User: The target is the sulfur carrier protein ThiS: MNISVNGEPREVAPGTALDALVGTLTAAPSGVAAALNETVVPRARWSATALADGDRVEILTAVQGG

The starting binder is this nanobody, numbered sequentially along its chain: EVQLLESGGGEVQPGGSLRLSCAASGFTDEVDRSSWYRQAPGKQREWVSTIYSNGATRYAESVKGRFTISRDNAKNTLYLQMSSLRAEDTAVYYCAKYVFTFVGGEPIGTFKTYWGQGTLVTVKP

A model of the two together, with the target as the first chain:
């Protein structure tokens, strides 16, 4: 399925949860914020937040992938 | 009031160069990152490039090696240096800036995107 991450198109497996996506972008245990479709998602809810085709994900942290 | 003002668009020959500017004012929250997008007639808006607060840059594959994003923090201005321009680069170019809202050091509420009005780049056939 196709989503965007920080405005960039990205393909992820169907059923991917937000915590898995964030884990591919950063290993930081804290200081990371995420929004889904312009709504901030608290860290405690990332594993319960499944992504859908066309979702827009915003990750506030260091740069993705170096 | 937040304002983003693009400039530097115009007509150029294939292989030519242009530098776009995006002057920013009125931001009270920390900007997470700044990006350029473009929209050609009849097409969806597409991402071109991003510069993050720490200075790291990313580019769409279609512009890698030809476009360079940069900024001047003292002037609150974002730039896109375009070179080796092609007809398919013809589009209205938009700058965007992205803000998380923080309370007590915690991100809460919404993520906000701010857009400029656009500047037209035309690469002649």
């Amino acid at each position: 399925m196709n989503i965007s991450v920080n405005g960039e198109p990205r393909e992820v497996a169907p059923g991917t949860a937000l915590d898995a996506l964030v884990g591919t972008l950063t290993a930081a245990p804290s200081g990371v914020a995420a929004a889904l479709n312009e709504t901030v998602v608290p860290r405690a809810r990332w594993s319960a937040t499944a992504l859908a085709d066309g979702d827009r994900v915003e990750i506030l942290t260091a740069v993705q992938g170096g | 009031e937040v304002q983003l003002l693009e400039s530097g668009g115009g007509e150029v020959q294939p292989g030519g160069s242009l530098r776009l500017s995006c002057a920013a004012s009125g931001f009270t929250d920390e900007v997470d990152r700044s990006s350029w997008y473009r929209q050609a007639p009849g097409k969806q808006r597409e991402w071109v490039s991003t510069i993050y607060s720490n200075g790291a840059t990313r580019y769409a594959e279609s512009v890698k090696g030809r476009f360079t994003i940069s900024r001047d923090n003292a002037k609150n201005t974002l730039y896109l240096q375009m070179s080796s321009l092609r007809a398919e680069d013809t589009a209205v170019y938009y700058c965007a800036k992205y803000v998380f809202t923080f309370v007590g050091g915690e991100p809460i509420g919404t993520f906000k995107t701010y857009w400029g009005q656009g500047t037209l780049v035309t690469v002649k056939p």

Reply: All structures and outcomes here are computed from models of the interface rather than measured.

User: With histidine in place of the binder's Tyr98 and tryptophan in place of Phe100, does it bind less well?

Reply: No, it is predicted to bind better, and this mutant becomes the working design. The starting nanobody has no reliable placement on ThiS. Now Trp100 in CDR3 lies against target Ala33, Ala34, Ala35, Val40, Glu58, Ile59 and Leu60, while His98 makes no lasting contact. A broad ring plausibly suits this mostly nonpolar patch, though the gain belongs to the pair.

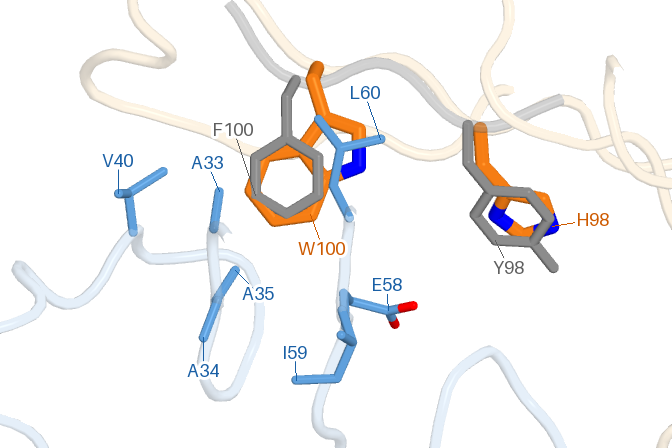
Tryptophan in place of Phe100 and histidine in place of Tyr98, old side chains gray and new orange, with target residues including Ala33, Val40 and Leu60 in blue. Here and below, any dashes link polar atoms that lie close in one sampled model; the text goes by what most predictions agree on, which may be fewer bonds.

User: Should I expect arginine in place of both Tyr52 and Trp100 to leave binding intact, or change it?

Reply: Expect a large change for the worse. The model no longer settles on a binding arrangement. Tyr52 in CDR2 had hydrogen bonded to target Asn6, and Trp100 had covered the nonpolar patch. A charge probably fits that patch poorly, but either replacement could be responsible.

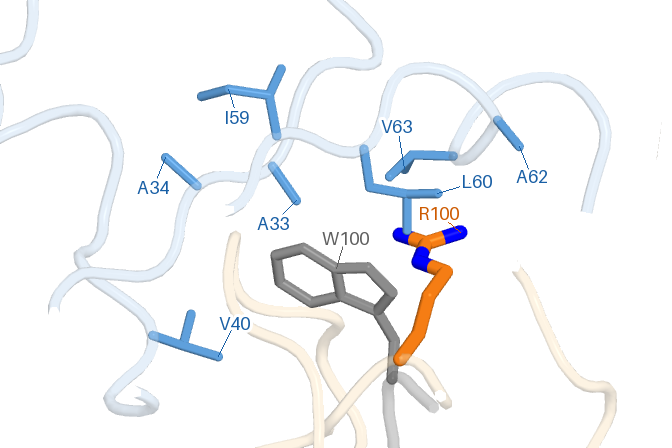
Arginine in place of Trp100, overlaid on the earlier pose, with target residues including Ala33, Val40 and Leu60.

User: Which binds more tightly, the working design or a mutant with asparagine in place of Arg58 and lysine in place of Phe111?

Reply: The working design, by a wide predicted margin. Its Arg58, in CDR2, forms a salt bridge with target Glu8. Its Phe111, in CDR3, rests against target Glu38 and Glu58 and shares a backbone hydrogen bond with Glu38. The mutant cannot be placed reliably, and the effects of the two replacements cannot be separated.

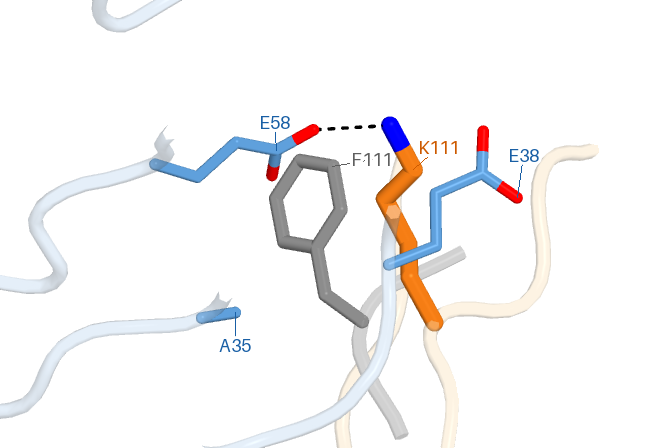
Lysine in place of Phe111, with target Ala35, Glu38 and Glu58.

User: Does glutamine in place of Tyr52 outperform the working design?

Reply: No, it is predicted to underperform. Tyrosine's hydrogen bond to target Asn6 gives way to an uncertain binding arrangement. Glutamine can also form hydrogen bonds, so the contacts do not show why it fares worse in this design.

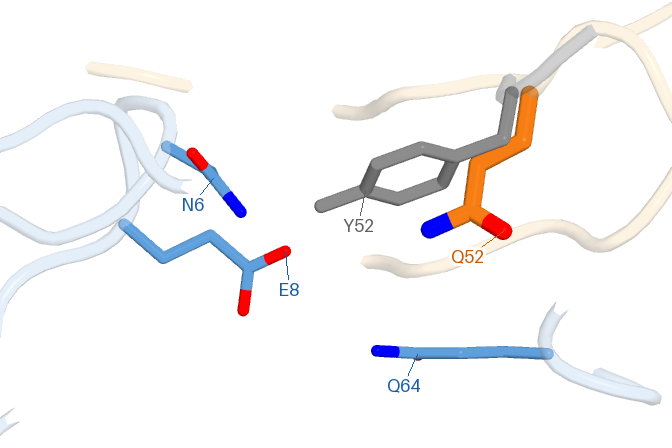
Glutamine in place of Tyr52, with target Asn6, Glu8 and Gln64.

User: Is binding impaired by phenylalanine in place of Arg58?

Reply: Yes, predicted binding is severely impaired, and the nanobody has no clear position on the target. Arginine both lies against target Glu8 and pairs with its charge. A neutral ring offers surface but no salt bridge, which suggests that the positive charge matters.

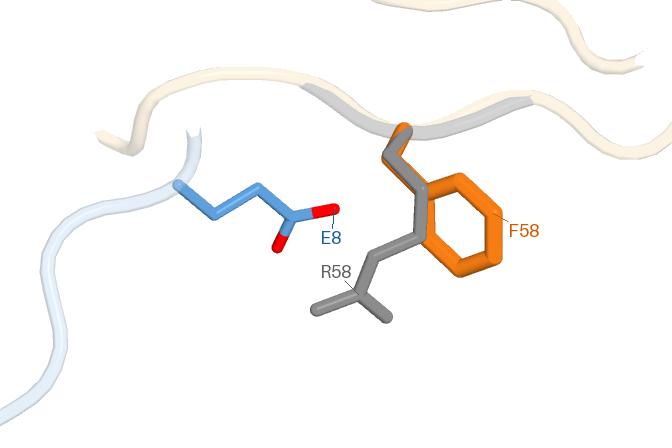
Phenylalanine in place of Arg58, overlaid on the earlier pose, with target Glu8.

User: True or false: threonine in place of the binder's Arg33 strengthens binding.

Reply: False; computed binding gets much weaker, with no dependable model of the complex. Arg33 in CDR1 had leaned on target Asn6 and formed a salt bridge with target Glu58. Threonine is uncharged and probably too short to span those residues.

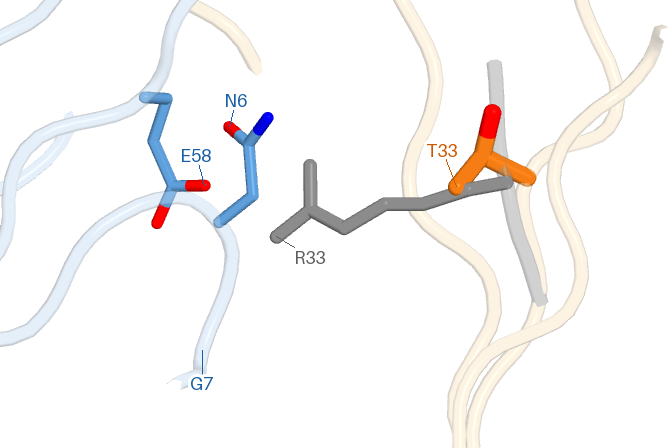
Threonine in place of Arg33, overlaid on the earlier pose, with target Asn6, Gly7 and Glu58.

User: Does the mutant with leucine in place of Phe102 bind less well?

Reply: No, it is predicted to bind about as well. This CDR3 position loses its contact with target Leu60, and Trp100 loses touch with target Ala33. Meanwhile, binder Gly109 gains a backbone hydrogen bond with target Val40, which may compensate. The working design keeps Phe102.

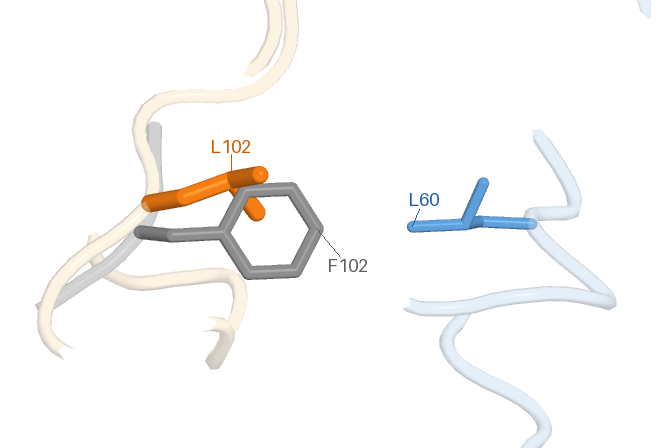
Leucine in place of Phe102, with target Leu60.

User: Should I expect serine in place of Asp32, with valine in place of Phe111, to leave binding intact or change it?

Reply: Expect a change for the better, and both replacements join the working design. Position 32 in CDR1 only grazes target Leu60, before and after. Val111 keeps the backbone hydrogen bond with target Glu38 but trades the ring's contacts with target Glu38 and Glu58 for contact with Ala35. Binder Gly109 also gains a backbone bond with target Val40. The smaller side chain may let CDR3 settle better, although removing aspartate's charge could also contribute.

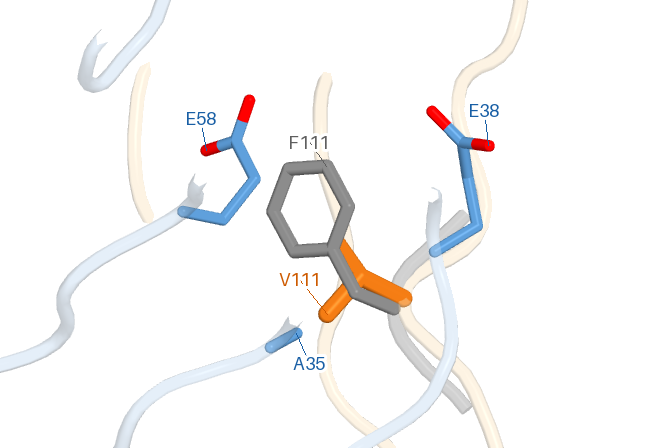
Valine in place of Phe111, with target Ala35, Glu38 and Glu58.

User: Compare phenylalanine in place of Tyr52 with the working design: which binds more tightly?

Reply: Neither; they look equivalent in the predictions, so Tyr52 stays. Without its hydroxyl, the ring rests against target Asn6 instead of hydrogen bonding to it, suggesting that this bond is dispensable. The binder's framework Trp47 picks up contact with target Pro9, while Arg58 loses its close packing against target Glu8.

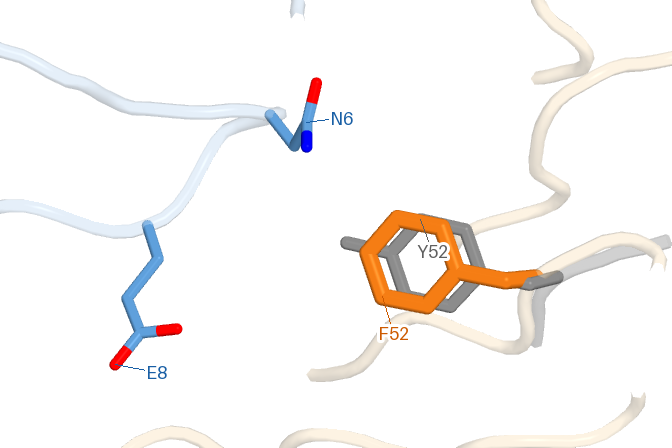
Phenylalanine in place of Tyr52, with target Asn6 and Glu8.

User: Does leucine in place of Gly109 outperform the working design?

Reply: No, its modelled binding is far poorer. Gly109 in CDR3 had bonded backbone to backbone with target Val40, and the mutant finds no convincing fit. A side chain may crowd that close approach or disfavor a backbone shape that glycine adopts easily.

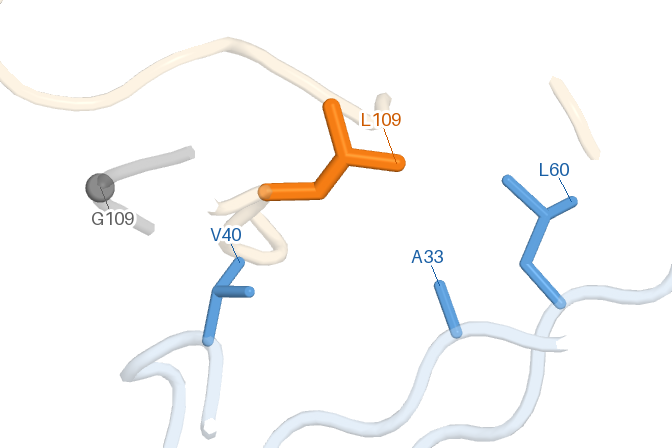
Leucine in place of Gly109, overlaid on the earlier pose, with target Ala33, Val40 and Leu60.

User: Is binding impaired by glutamate in place of Pro107?

Reply: Yes, the predicted loss is large, and the nanobody's placement becomes uncertain. Pro107 in CDR3 had sat against target Ala33. Glutamate removes proline's backbone restraint and would bring a charge to a nonpolar spot, and either could hurt.

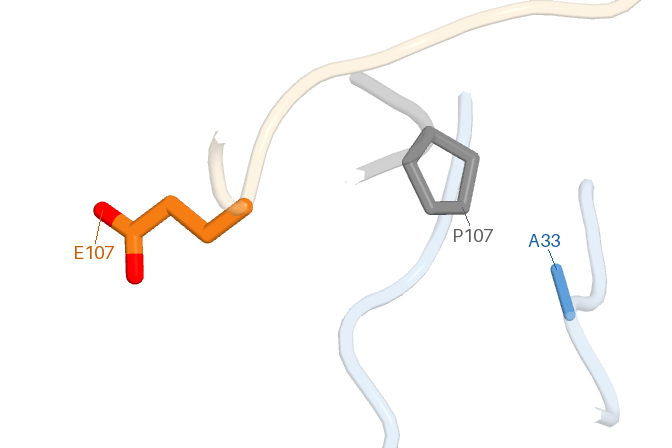
Glutamate in place of Pro107, overlaid on the earlier pose, with target Ala33.

User: True or false: tyrosine in place of the binder's Arg33 strengthens binding.

Reply: False; binding is predicted to be much weaker. Tyrosine still touches target Asn6 but loses the hydrogen bond to its backbone, and the salt bridge with target Glu58 becomes a hydrogen bond. Binder Arg58 also loses packing against target Glu8. New contacts from binder Val31 to target Leu60 and binder Tyr52 to target Gln64 apparently fall short of compensating here.

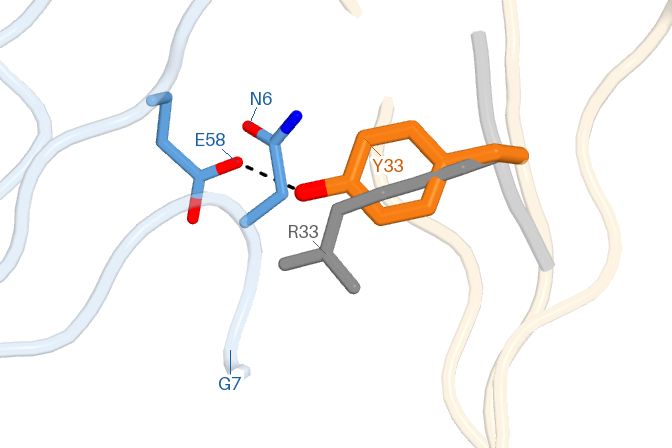
Tyrosine in place of Arg33, with target Asn6, Gly7 and Glu58.

User: With glutamate in place of Arg58 and aspartate in place of Gly109, does the nanobody bind less well?

Reply: Yes, far less well in the prediction, with no well-defined complex. The original residues supplied the salt bridge to target Glu8 and the backbone bond to target Val40. Glutamate may repel Glu8 and aspartate may crowd Val40, but their shares of the loss are unknown.

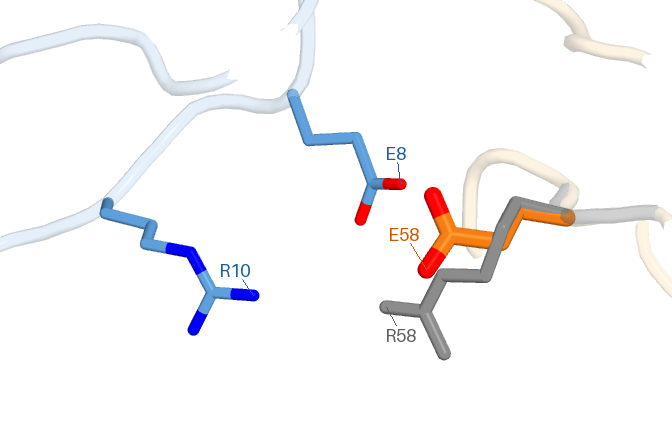
Glutamate in place of Arg58, overlaid on the earlier pose, with target Glu8 and Arg10.

User: Should I expect leucine in place of Arg58 to leave binding intact, or change it?

Reply: Expect it to become much worse. Leucine cannot pair with the charge of target Glu8, and no trustworthy arrangement emerges. As with phenylalanine, nonpolar bulk seems a poor substitute for the salt bridge.

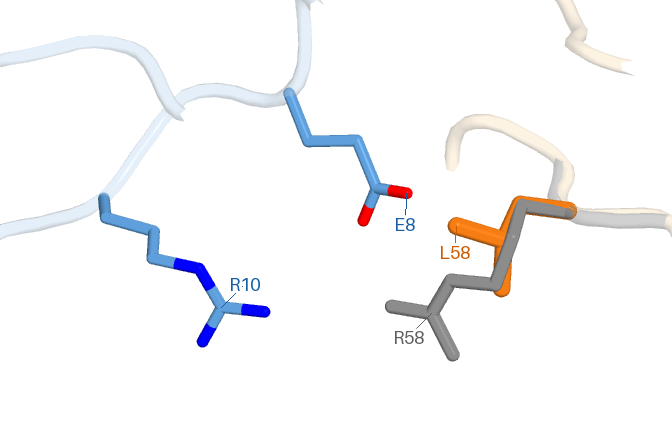
Leucine in place of Arg58, overlaid on the earlier pose, with target Glu8 and Arg10.

User: Now that Ser32 and Val111 are present, which binds more tightly, the working design or a mutant with glutamine in place of Tyr52?

Reply: The mutant is predicted to, and it becomes the working design. Position 52 exchanges its hydrogen bond to target Asn6 for one to the backbone of target Ile59, while binder Thr50 bonds to the Asn6 backbone. Binder Val31 and Pro107 gain contact with target Leu60 and Val40, respectively, although Arg58 loses packing against target Glu8 and Trp100 against Ile59. The same replacement hurt earlier, so its value appears to depend on the residues at 32, 111 or both.

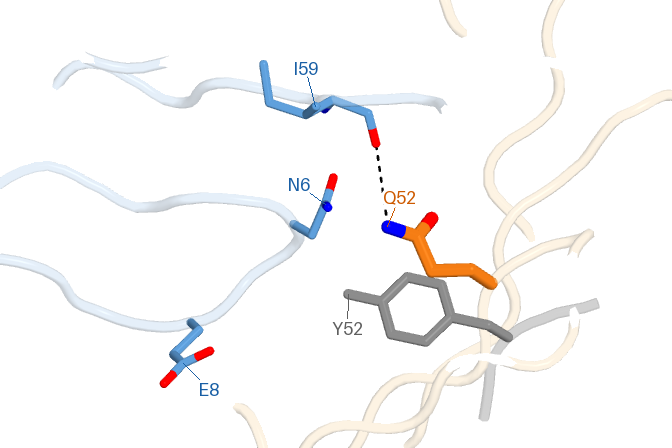
Glutamine in place of Tyr52, with target Asn6, Glu8 and Ile59.

User: With Gln52 present, does tyrosine in place of Arg33 outperform the working design?

Reply: No, they are predicted to perform alike, and Arg33 stays. Tyrosine gives up the salt bridge but hydrogen bonds to target Asn6 and Glu58, lying against both and against Leu60. Binder Gln52 and Asn54 also gain hydrogen bonds to the backbone of target Thr61. These additions may explain why a previously costly replacement is now tolerated.

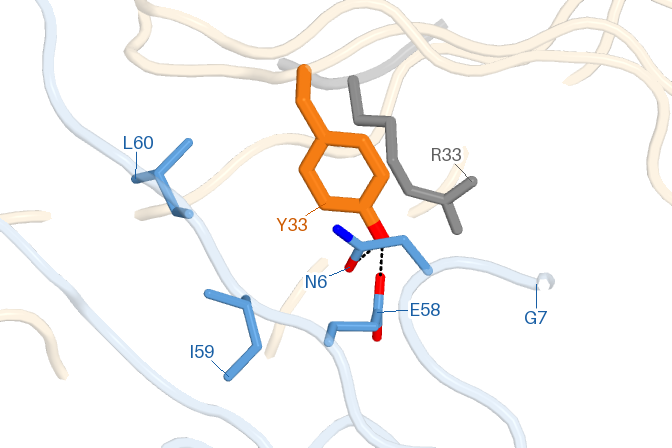
Tyrosine in place of Arg33, with target residues including Asn6, Glu58 and Leu60.

User: Is binding impaired by phenylalanine in place of Trp100 together with methionine in place of Phe102?

Reply: Yes, computed binding falls sharply. Phe100 still reaches target Glu58 and Leu60 but no longer Ala33, Ala34, Ala35 or Val40, and Met102 does not hold the contact with Leu60. Binder Pro107 and Thr110 also lose touch with target Val40 and Glu38, respectively. Since leucine was tolerated at 102 in an earlier design, the smaller ring at 100 is the likelier cause, though it is not tested alone.

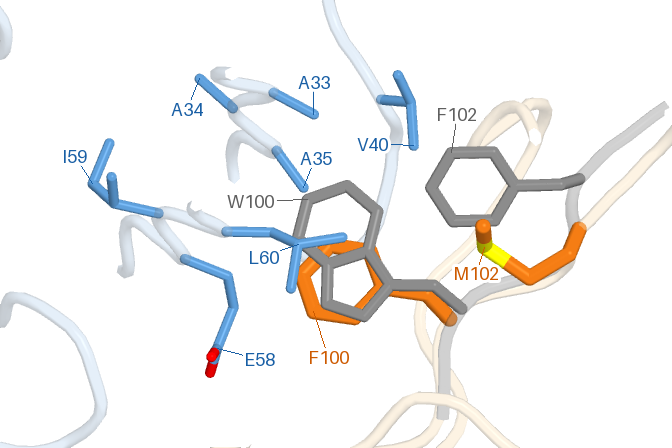
Phenylalanine in place of Trp100 and methionine in place of Phe102, with target residues including Ala33, Val40, Glu58 and Leu60.

User: True or false: proline in place of Ser53 strengthens binding.

Reply: True, predicted binding improves, and the proline is kept. Serine in CDR2 only brushed target Leu60 and Thr61, whereas proline nestles against Leu60 and Ala62. Binder Gln52 gains contact with Leu60 and a hydrogen bond to the Thr61 backbone, and Arg33 adds a bond to target Asn6 as Thr50 loses its own. Proline's nonpolar ring probably suits this surface and may also steady the loop.

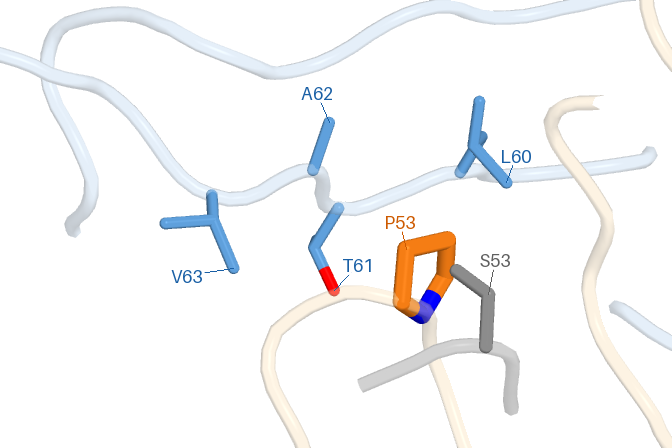
Proline in place of Ser53, with target Leu60, Thr61, Ala62 and Val63.

User: Which design is best overall?

Reply: The one carrying Ser32, Gln52, Pro53, His98, Trp100 and Val111. It is predicted to bind far better than the starting nanobody, with a confidently modelled interface: EVQLLESGGGEVQPGGSLRLSCAASGFTDEVSRSSWYRQAPGKQREWVSTIQPNGATRYAESVKGRFTISRDNAKNTLYLQMSSLRAEDTAVYYCAKHVWTFVGGEPIGTVKTYWGQGTLVTVKP

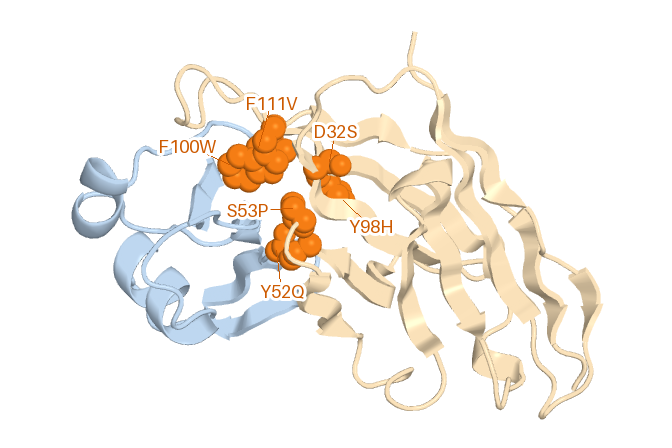
The final complex, with ThiS pale blue, the nanobody pale orange and the side chains that differ from the start as orange spheres.

User: What does this target want from a binder?

Reply: The predictions favor broad coverage of the nonpolar patch around target Ala33, Val40 and Leu60, with tryptophan at binder position 100 and prolines at 107 and 53. They also favor CDR3 backbone bonds to target Val40 and Glu38, made by glycine at 109 and a residue such as valine at 111, whose benefit is seen only alongside Ser32.

Among the polar contacts, they favor arginine at binder 58 opposite target Glu8, and a long side chain at binder 33 that reaches target Asn6 and Glu58. Arginine serves there throughout, while tyrosine matches it only with Gln52 present. Gln52 bonds to the target backbone at Ile59 and Thr61, but helps only after Ser32 and Val111 arrive, so a replacement can be worth revisiting when other positions change.

The models tolerate leucine at binder 102, but argue against nonpolar residues at 58, threonine at 33, bulk at 109 and glutamate at 107. On the less direct evidence of paired replacements, they also disfavor an acid at 58 or 109, lysine at 111, and a charge or a smaller ring at 100.